# An antibody Fv against diguanylate cyclase

Target, a diguanylate cyclase from Gammaproteobacteria: MLDIDHFKKINDTYGHLEGDRVLKKLGQLLISQSEKTDLVSRFVGEEFLIFRPNTNRDDMLLFCKKLHVLMADIVIGTISLKGSIGVSFFSERMTFDDVFTQADSALYNAKELGRNRTEIYSNN

Starting Fv, numbered sequentially along each chain: VH: EVQLLESGGGLVQPGGSLRLSCAASGFTFSSYRMSWVRQAPGKGLEWVSTIGRSGDKKYDAESVKGRFTISRDNSKNTLYLQMNSLRAEDTAVYYCAKFKAVFISTGAQFILDPWGQGTLVTVSS VL: QSALTQPRSVSGSPGQSVTISCTGTRSNSISNLAVSWYQQHPGKAPKVIIYDDSKRPSGVPDRFSGSKSGNTASLTISGLQAEDEADYYCSAFDDGKFLFGGGTKVTVL

Modelled complex:
Amino acid sequence: MLDIDHFKKINDTYGHLEGDRVLKKLGQLLISQSEKTDLVSRFVGEEFLIFRPNTNRDDMLLFCKKLHVLMADIVIGTISLKGSIGVSFFSERMTFDDVFTQADSALYNAKELGRNRTEIYSNN
Amino acid sequence: EVQLLESGGGLVQPGGSLRLSCAASGFTFSSYRMSWVRQAPGKGLEWVSTIGRSGDKKYDAESVKGRFTISRDNSKNTLYLQMNSLRAEDTAVYYCAKFKAVFISTGAQFILDPWGQGTLVTVSS
Amino acid sequence: QSALTQPRSVSGSPGQSVTISCTGTRSNSISNLAVSWYQQHPGKAPKVIIYDDSKRPSGVPDRFSGSKSGNTASLTISGLQAEDEADYYCSAFDDGKFLFGGGTKVTVL
């Protein structure tokens, strides 16, 4: 689950049309980095949901690191685009609600820990 | 099993105040968004207010904005609705409801599942 | 008033079909939103019977079906049974807010 850092400031500084262009560029980036079995969707405002069924922890972390690098290539005026990412892994007996809620919690932790980072949900 | 139990309803005069509570059990309360939804007698459902997991984001219906305050205490697994400046049109059964994320063809959607039993608030002289 | 428009009531005989419409308003379009339907029996809390326009949760009979075209969603109850007599609400989620229709009472004759 990915959220654009300070997206309201982008809209307030550069206007709504630039905000919309940023969302489109980010969506195109996410699709370009996706596998055919992935689901990429825009979820609530500036948030994006990425579901990758055929992966593991190490590959998913590498994917997230790559996304942070590639997002920095999206420039709005003088600033590079940054985002926070929360990750959860589906395990036996988890519902979709469980895994979504865990990724959403991890995203919140990424924002609390300084943004522009990936956090993985932990039961600890 | 997930359970939501509302309390704190009753009879109150116009201009008065009342605080509703919703006790949650059977799930990790601090991980879920919650809503209040009300239903006036013989009328339909009306969304009242939504609160984020930590209480950091709140959304209020225009009909209650400035008068009602949603809050939560995650250490007590309890959702609250503080109702001030009550009016006759606030007379309703008040439900608390838990957000549930569902997988959809375009990603994810929120629905309300489960709902509590409701608590009746009557605003009358 | 209600955020979404529904007829106040519909009726049918046992075994027949009834259809309930749900139309977005100028302020609250549902064209780009996933629509849910809630069933409420008298004195009970609502429960979800349709989500994502047409999907049924586990345990909901297949005689309940949903669809959406443009700004109008529909719930169809086929093979109408006495226990289907209830109030039905369409709903959508939009950025922290739940939209609800005014509700439709289904009467089984």

Every structure and every effect on binding described here comes from computation, with no experiment behind it.

## The heavy-chain loops and the target's helical face

What happens with VH S31N/Y32H/R53Q/F110L?

Result: The design ranks higher and becomes the running best. VH S31 only grazed target T101, whereas the longer asparagine hydrogen-bonds to target S105 and Y121. VH Q53 trades a salt bridge to target D104 for a hydrogen bond, while VH H32 and L110 keep their predecessors' partners. The new hydrogen bonds plausibly help, but no mutation is tested alone.

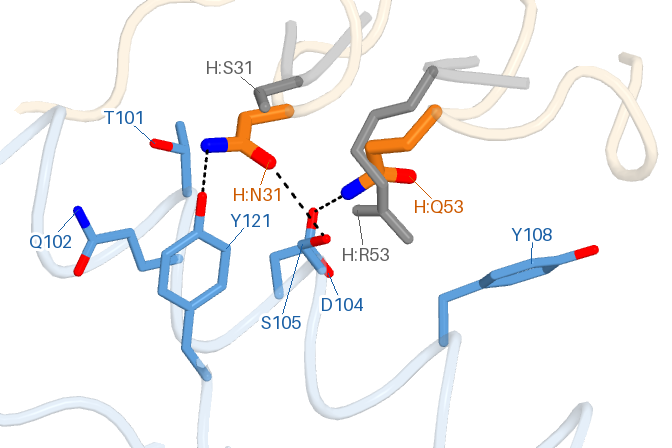
VH R53Q and S31N near target T101, D104, S105 and Y121, with old side chains gray, new ones orange and target residues blue. Dashes in these pictures mark polar contacts in a single prediction; only those that persist from model to model count as bonds in the text.

How does VH Q53N/S54R/F103K fare on that background?

Result: It comes out ahead in the prediction, and all three mutations carry forward. In CDR-H2, R54 gives up serine's hydrogen bond to target Y108 but still lies against the ring and reaches target S105 and N109. VH N53 loses the bond to target D104, and VH K103 keeps target F96 while releasing L39 and F51. Arginine's reach and a new salt bridge from VH K57 to target E46 may outweigh those losses.

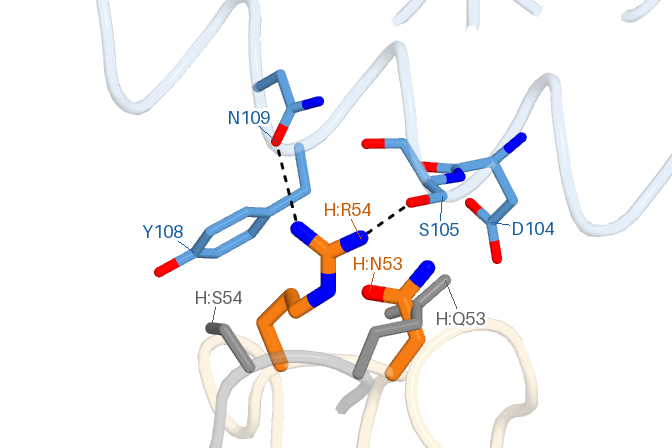
VH S54R and Q53N beside target D104, S105, Y108 and N109.

What about VH N31V/N53D/A108S with VL D95E?

Result: This ranks far lower, and the Fv cannot be placed reliably. Valine lacks the hydrogen-bonding amide of VH N31, VH D53 would bring negative charge near target D104, and VH S108 would put a hydroxyl among target F43, F96 and F100. Any of these could contribute.

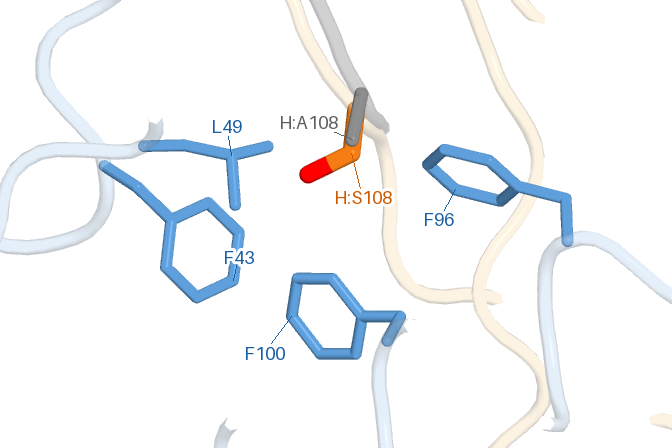
VH A108S with target F43, L49, F96 and F100.

And VH N53Q alone?

Result: The ranking is essentially level, so asparagine stays. Glutamine restores the hydrogen bond to target D104, and VH R54 pairs with target E112, but VH K57 loses its salt bridges to target D3 and E46. The gains and losses may cancel.

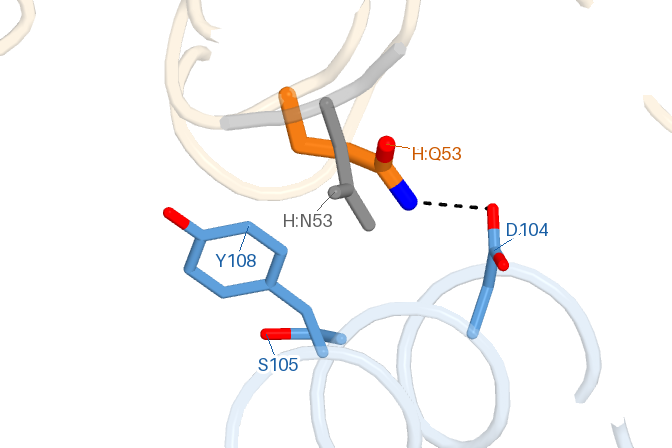
VH N53Q beside target D104, S105 and Y108.

What does VH R33Y/R54D/D56F/K103R do?

Result: It falls far behind in the prediction. VH R33 formed salt bridges with target E47 and D104; tyrosine offers a hydrogen bond to E47 and contact with V44. VH D54 loses the bonds to target S105 and N109, and VH F56 no longer rests on target Y108, although VH R103 adds target F51. Removing positive charge from an acidic surface is a likely cost.

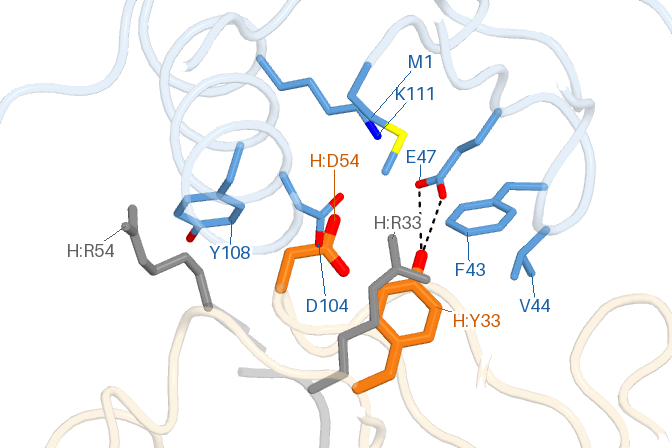
VH R33Y and R54D with target V44, E47, D104 and Y108.

## CDR-H3, its neighbours and the target's aromatic patch

How does the Fv respond to VH F99Q/K100H/K103W with VL G96L?

Result: It ranks lower. VH W103 covers target L39 and F51 as well as F96, and VL L96 settles against target V44. VH positions 99 and 100 meet target D97 much as before. Contact increases, so the contacts do not explain the decline.

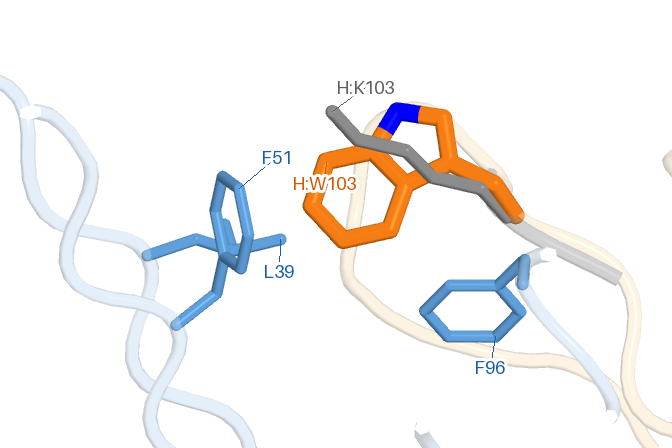
VH K103W with target L39, F51 and F96.

Where does VH N31S/K103P/A108V with VL F93L land?

Result: It lands far below the running best. VH S31 loses the hydrogen bonds to target S105 and Y121, and VL L93 lets go of target V44. VH P103 still meets target F96, and VH V108 adds target L49. The lost contacts are plausible causes, though proline could also strain CDR-H3.

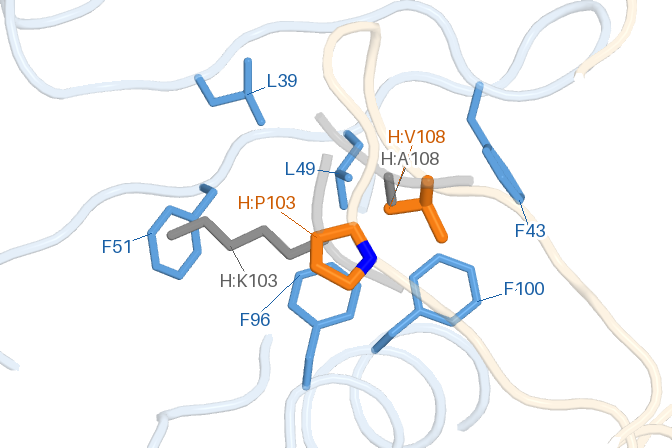
VH A108V and K103P among target F43, L49, F96 and F100.

## CDR-H1 and the surface around target T101

What follows from VH T28D/N31D/H32Y?

Result: The design comes out behind in the prediction. VH D31 keeps the hydrogen bonds to target S105 and Y121 but no longer lies against the tyrosine ring. VH Y32 loses a hydrogen bond that histidine makes to target D97 in the running best. Position 28 has no lasting contact either way. Extra negative charge near an acidic helix may also hurt.

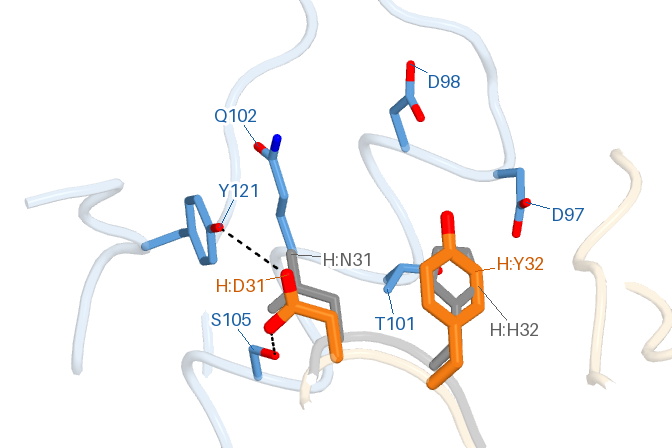
VH N31D and H32Y near target D97, T101, S105 and Y121.

## Along CDR-H3

What does a hydroxyl do in VH A101S?

Result: The design ranks lower. Serine keeps the contacts with target F96 and F100 and the backbone hydrogen bond to D97, and even adds a side-chain bond to D97. Perhaps that bond does not repay the cost of stripping water from a hydroxyl beside aromatic rings.

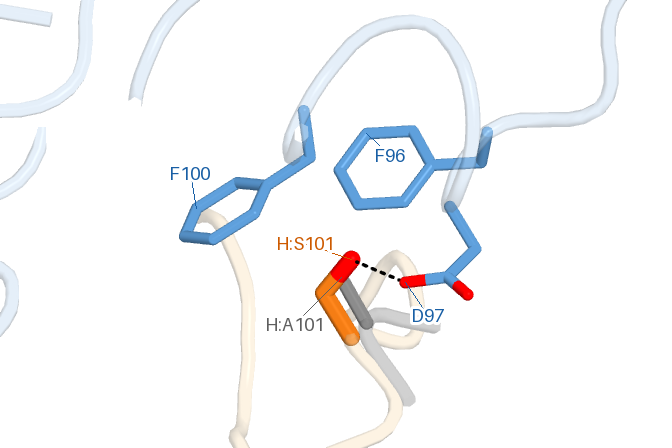
VH A101S with target F96, D97 and F100.

How does VH A101P/K103V/A108L compare?

Result: It ranks far lower, with no dependable model of the complex. Proline has no backbone NH to donate where VH A101 bonds to target D97, and VH L108 may crowd the phenylalanines around the former alanine. These remain guesses.

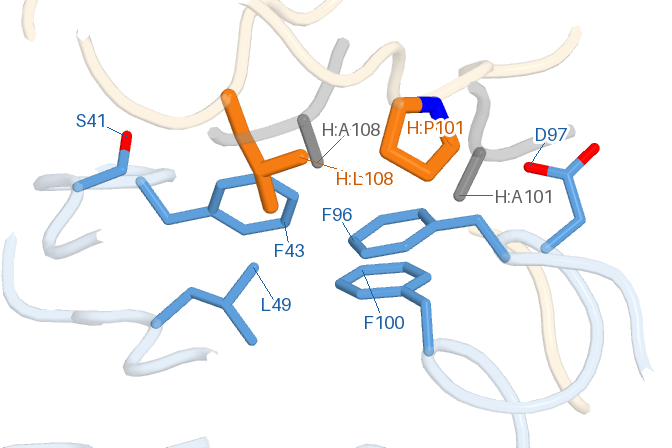
VH A108L and A101P with target F43, F96, D97 and F100.

What of VH A108F by itself?

Result: This comes out behind in the prediction. Alanine touches target F43, F96 and F100; phenylalanine keeps F96 and reaches L49 but loses the other two. Farther away, VH R54 loses its bond to target N109. The ring may be too large to let the loop sit as before.

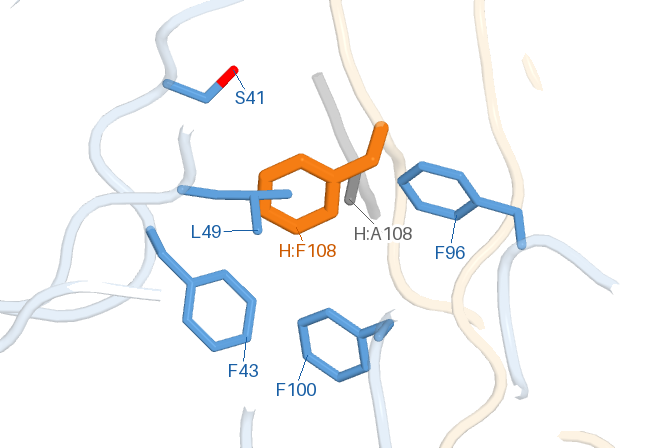
VH A108F among target F43, L49, F96 and F100.

Does VH S105D make a difference?

Result: The ranking hardly moves, and serine is kept. Both side chains only brush target L39, which probably leaves the added charge facing water.

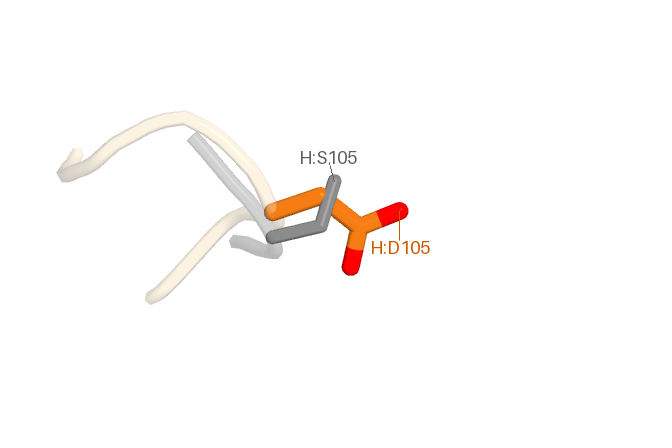
VH S105D, with no target residue near enough to be drawn.

What about VH K103R on its own?

Result: It ranks about even, and lysine stays. Both long, positive side chains lie against target F96. This suggests that the steep fall with VH R33Y/R54D/D56F/K103R came mainly from the other mutations.

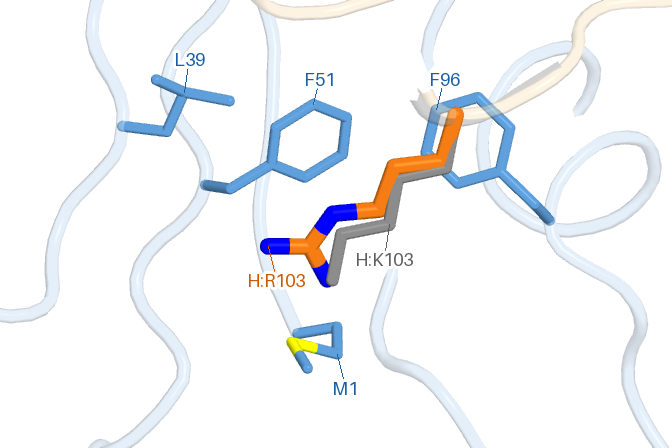
VH K103R with target L39, F51 and F96.

How does VH K100Y/A101R/L110F turn out?

Result: It drops far behind in the prediction, and its position on the target becomes uncertain. VH K100 lay against target D97, and VH L110 against F43 and F100. VH R101 would force a long, charged side chain into alanine's place beside target F96 and F100, making it a reasonable suspect.

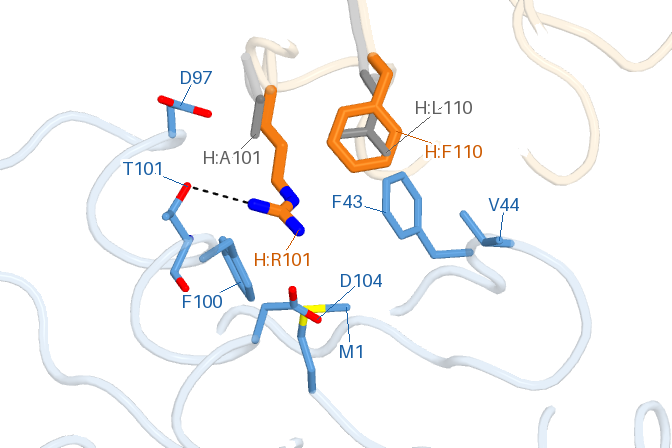
VH A101R and L110F near target F43, D97, F100 and D104.

And if VH K100Y is made alone?

Result: The design ranks level with the running best, which is retained. Tyrosine rests against target D97 as lysine did, so positive charge seems dispensable here. The previous trial's fall therefore points toward VH A101R, L110F or the combination.

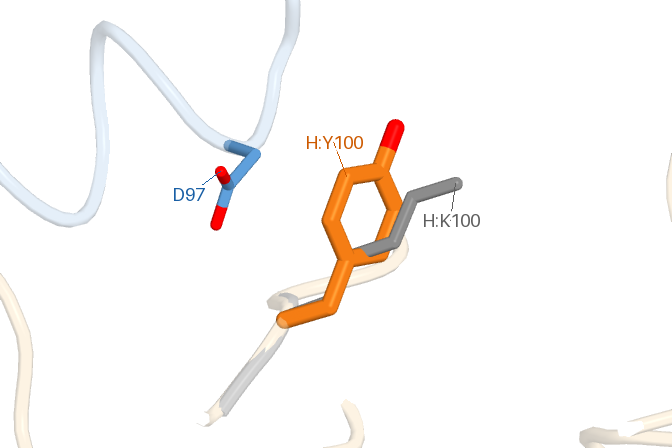
VH K100Y beside target D97.

What is the effect of VH F99N?

Result: It ranks higher and becomes the running best. Both residues only skim target D97, so direct contact does not explain the gain. The changes appear in CDR-H2: D56 forms a salt bridge with target K111, K57 meets target E47, and Y59 meets target V44. VH N31 loses touch with target T101. The smaller residue may let the loops settle differently.

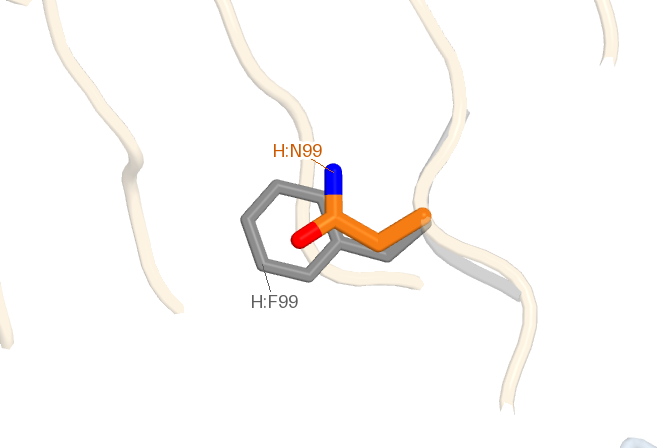
VH F99N, with no target residue close enough to appear.

## CDR-H2 and the surface around target D104

What comes of VH N53R/D56N/T106K/L110F?

Result: The design ranks far lower. VH R53 replaces a hydrogen bond to the backbone of target D104 with a salt bridge, but VH N56 loses target Y108 and K111. VH N31 also loses its hydrogen bonds, and VH R33 its salt bridge to target E47. VH positions 106 and 110 keep their partners. The new salt bridge appears to be a poor exchange for that wider network.

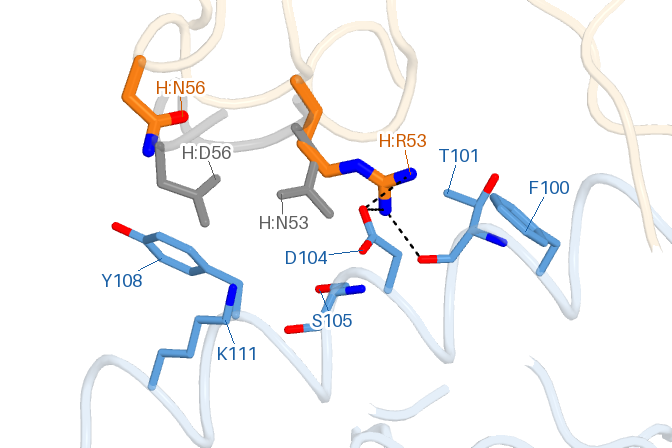
VH N53R and D56N with target D104, S105, Y108 and K111.

## The complete interface

The best design overall carries VH S31N/Y32H/R53N/S54R/F99N/F103K/F110L, with VL unchanged. It ranks far higher than the start, and its interface is predicted with confidence.

Final sequence: VH: EVQLLESGGGLVQPGGSLRLSCAASGFTFSNHRMSWVRQAPGKGLEWVSTIGNRGDKKYDAESVKGRFTISRDNSKNTLYLQMNSLRAEDTAVYYCAKNKAVKISTGAQLILDPWGQGTLVTVSS VL: QSALTQPRSVSGSPGQSVTISCTGTRSNSISNLAVSWYQQHPGKAPKVIIYDDSKRPSGVPDRFSGSKSGNTASLTISGLQAEDEADYYCSAFDDGKFLFGGGTKVTVL

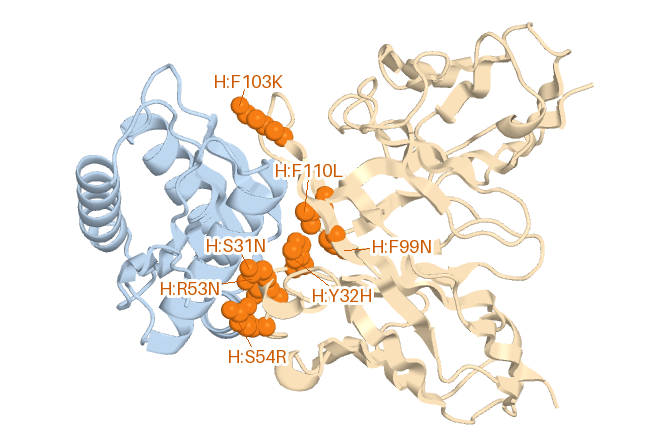
The final complex, with the target pale blue, the Fv pale orange and side chains that differ from the start shown as orange spheres.

## What the target wants

At the aromatic patch of target F43, F96 and F100, the predictions favor small, nonpolar side chains: alanine at VH 101 and 108, accompanied by leucine at VH 110. Every design replacing either alanine ranks lower, including the single mutations. VL F93 covers the adjoining target F43 and V44.

Around the patch, the favored design matches charges: VH R33 with target E47 and D104, VH K57 with target D3 and E46, VH K98 with target D97, and VH D56 with target K111. VH N31 hydrogen-bonds to target S105 and Y121, and VH R54 spans target S105 and Y108. Support for these choices comes from grouped mutations or modelled contacts, whereas asparagine at VH 99 beats phenylalanine on its own. VH 53, 100, 103 and 105 each tolerate the one alternative tested singly.

The predictions argue against adding bulk or polarity at the two alanines, removing the arginines at VH 33 and 54, or pursuing one extra contact at the expense of the surrounding network.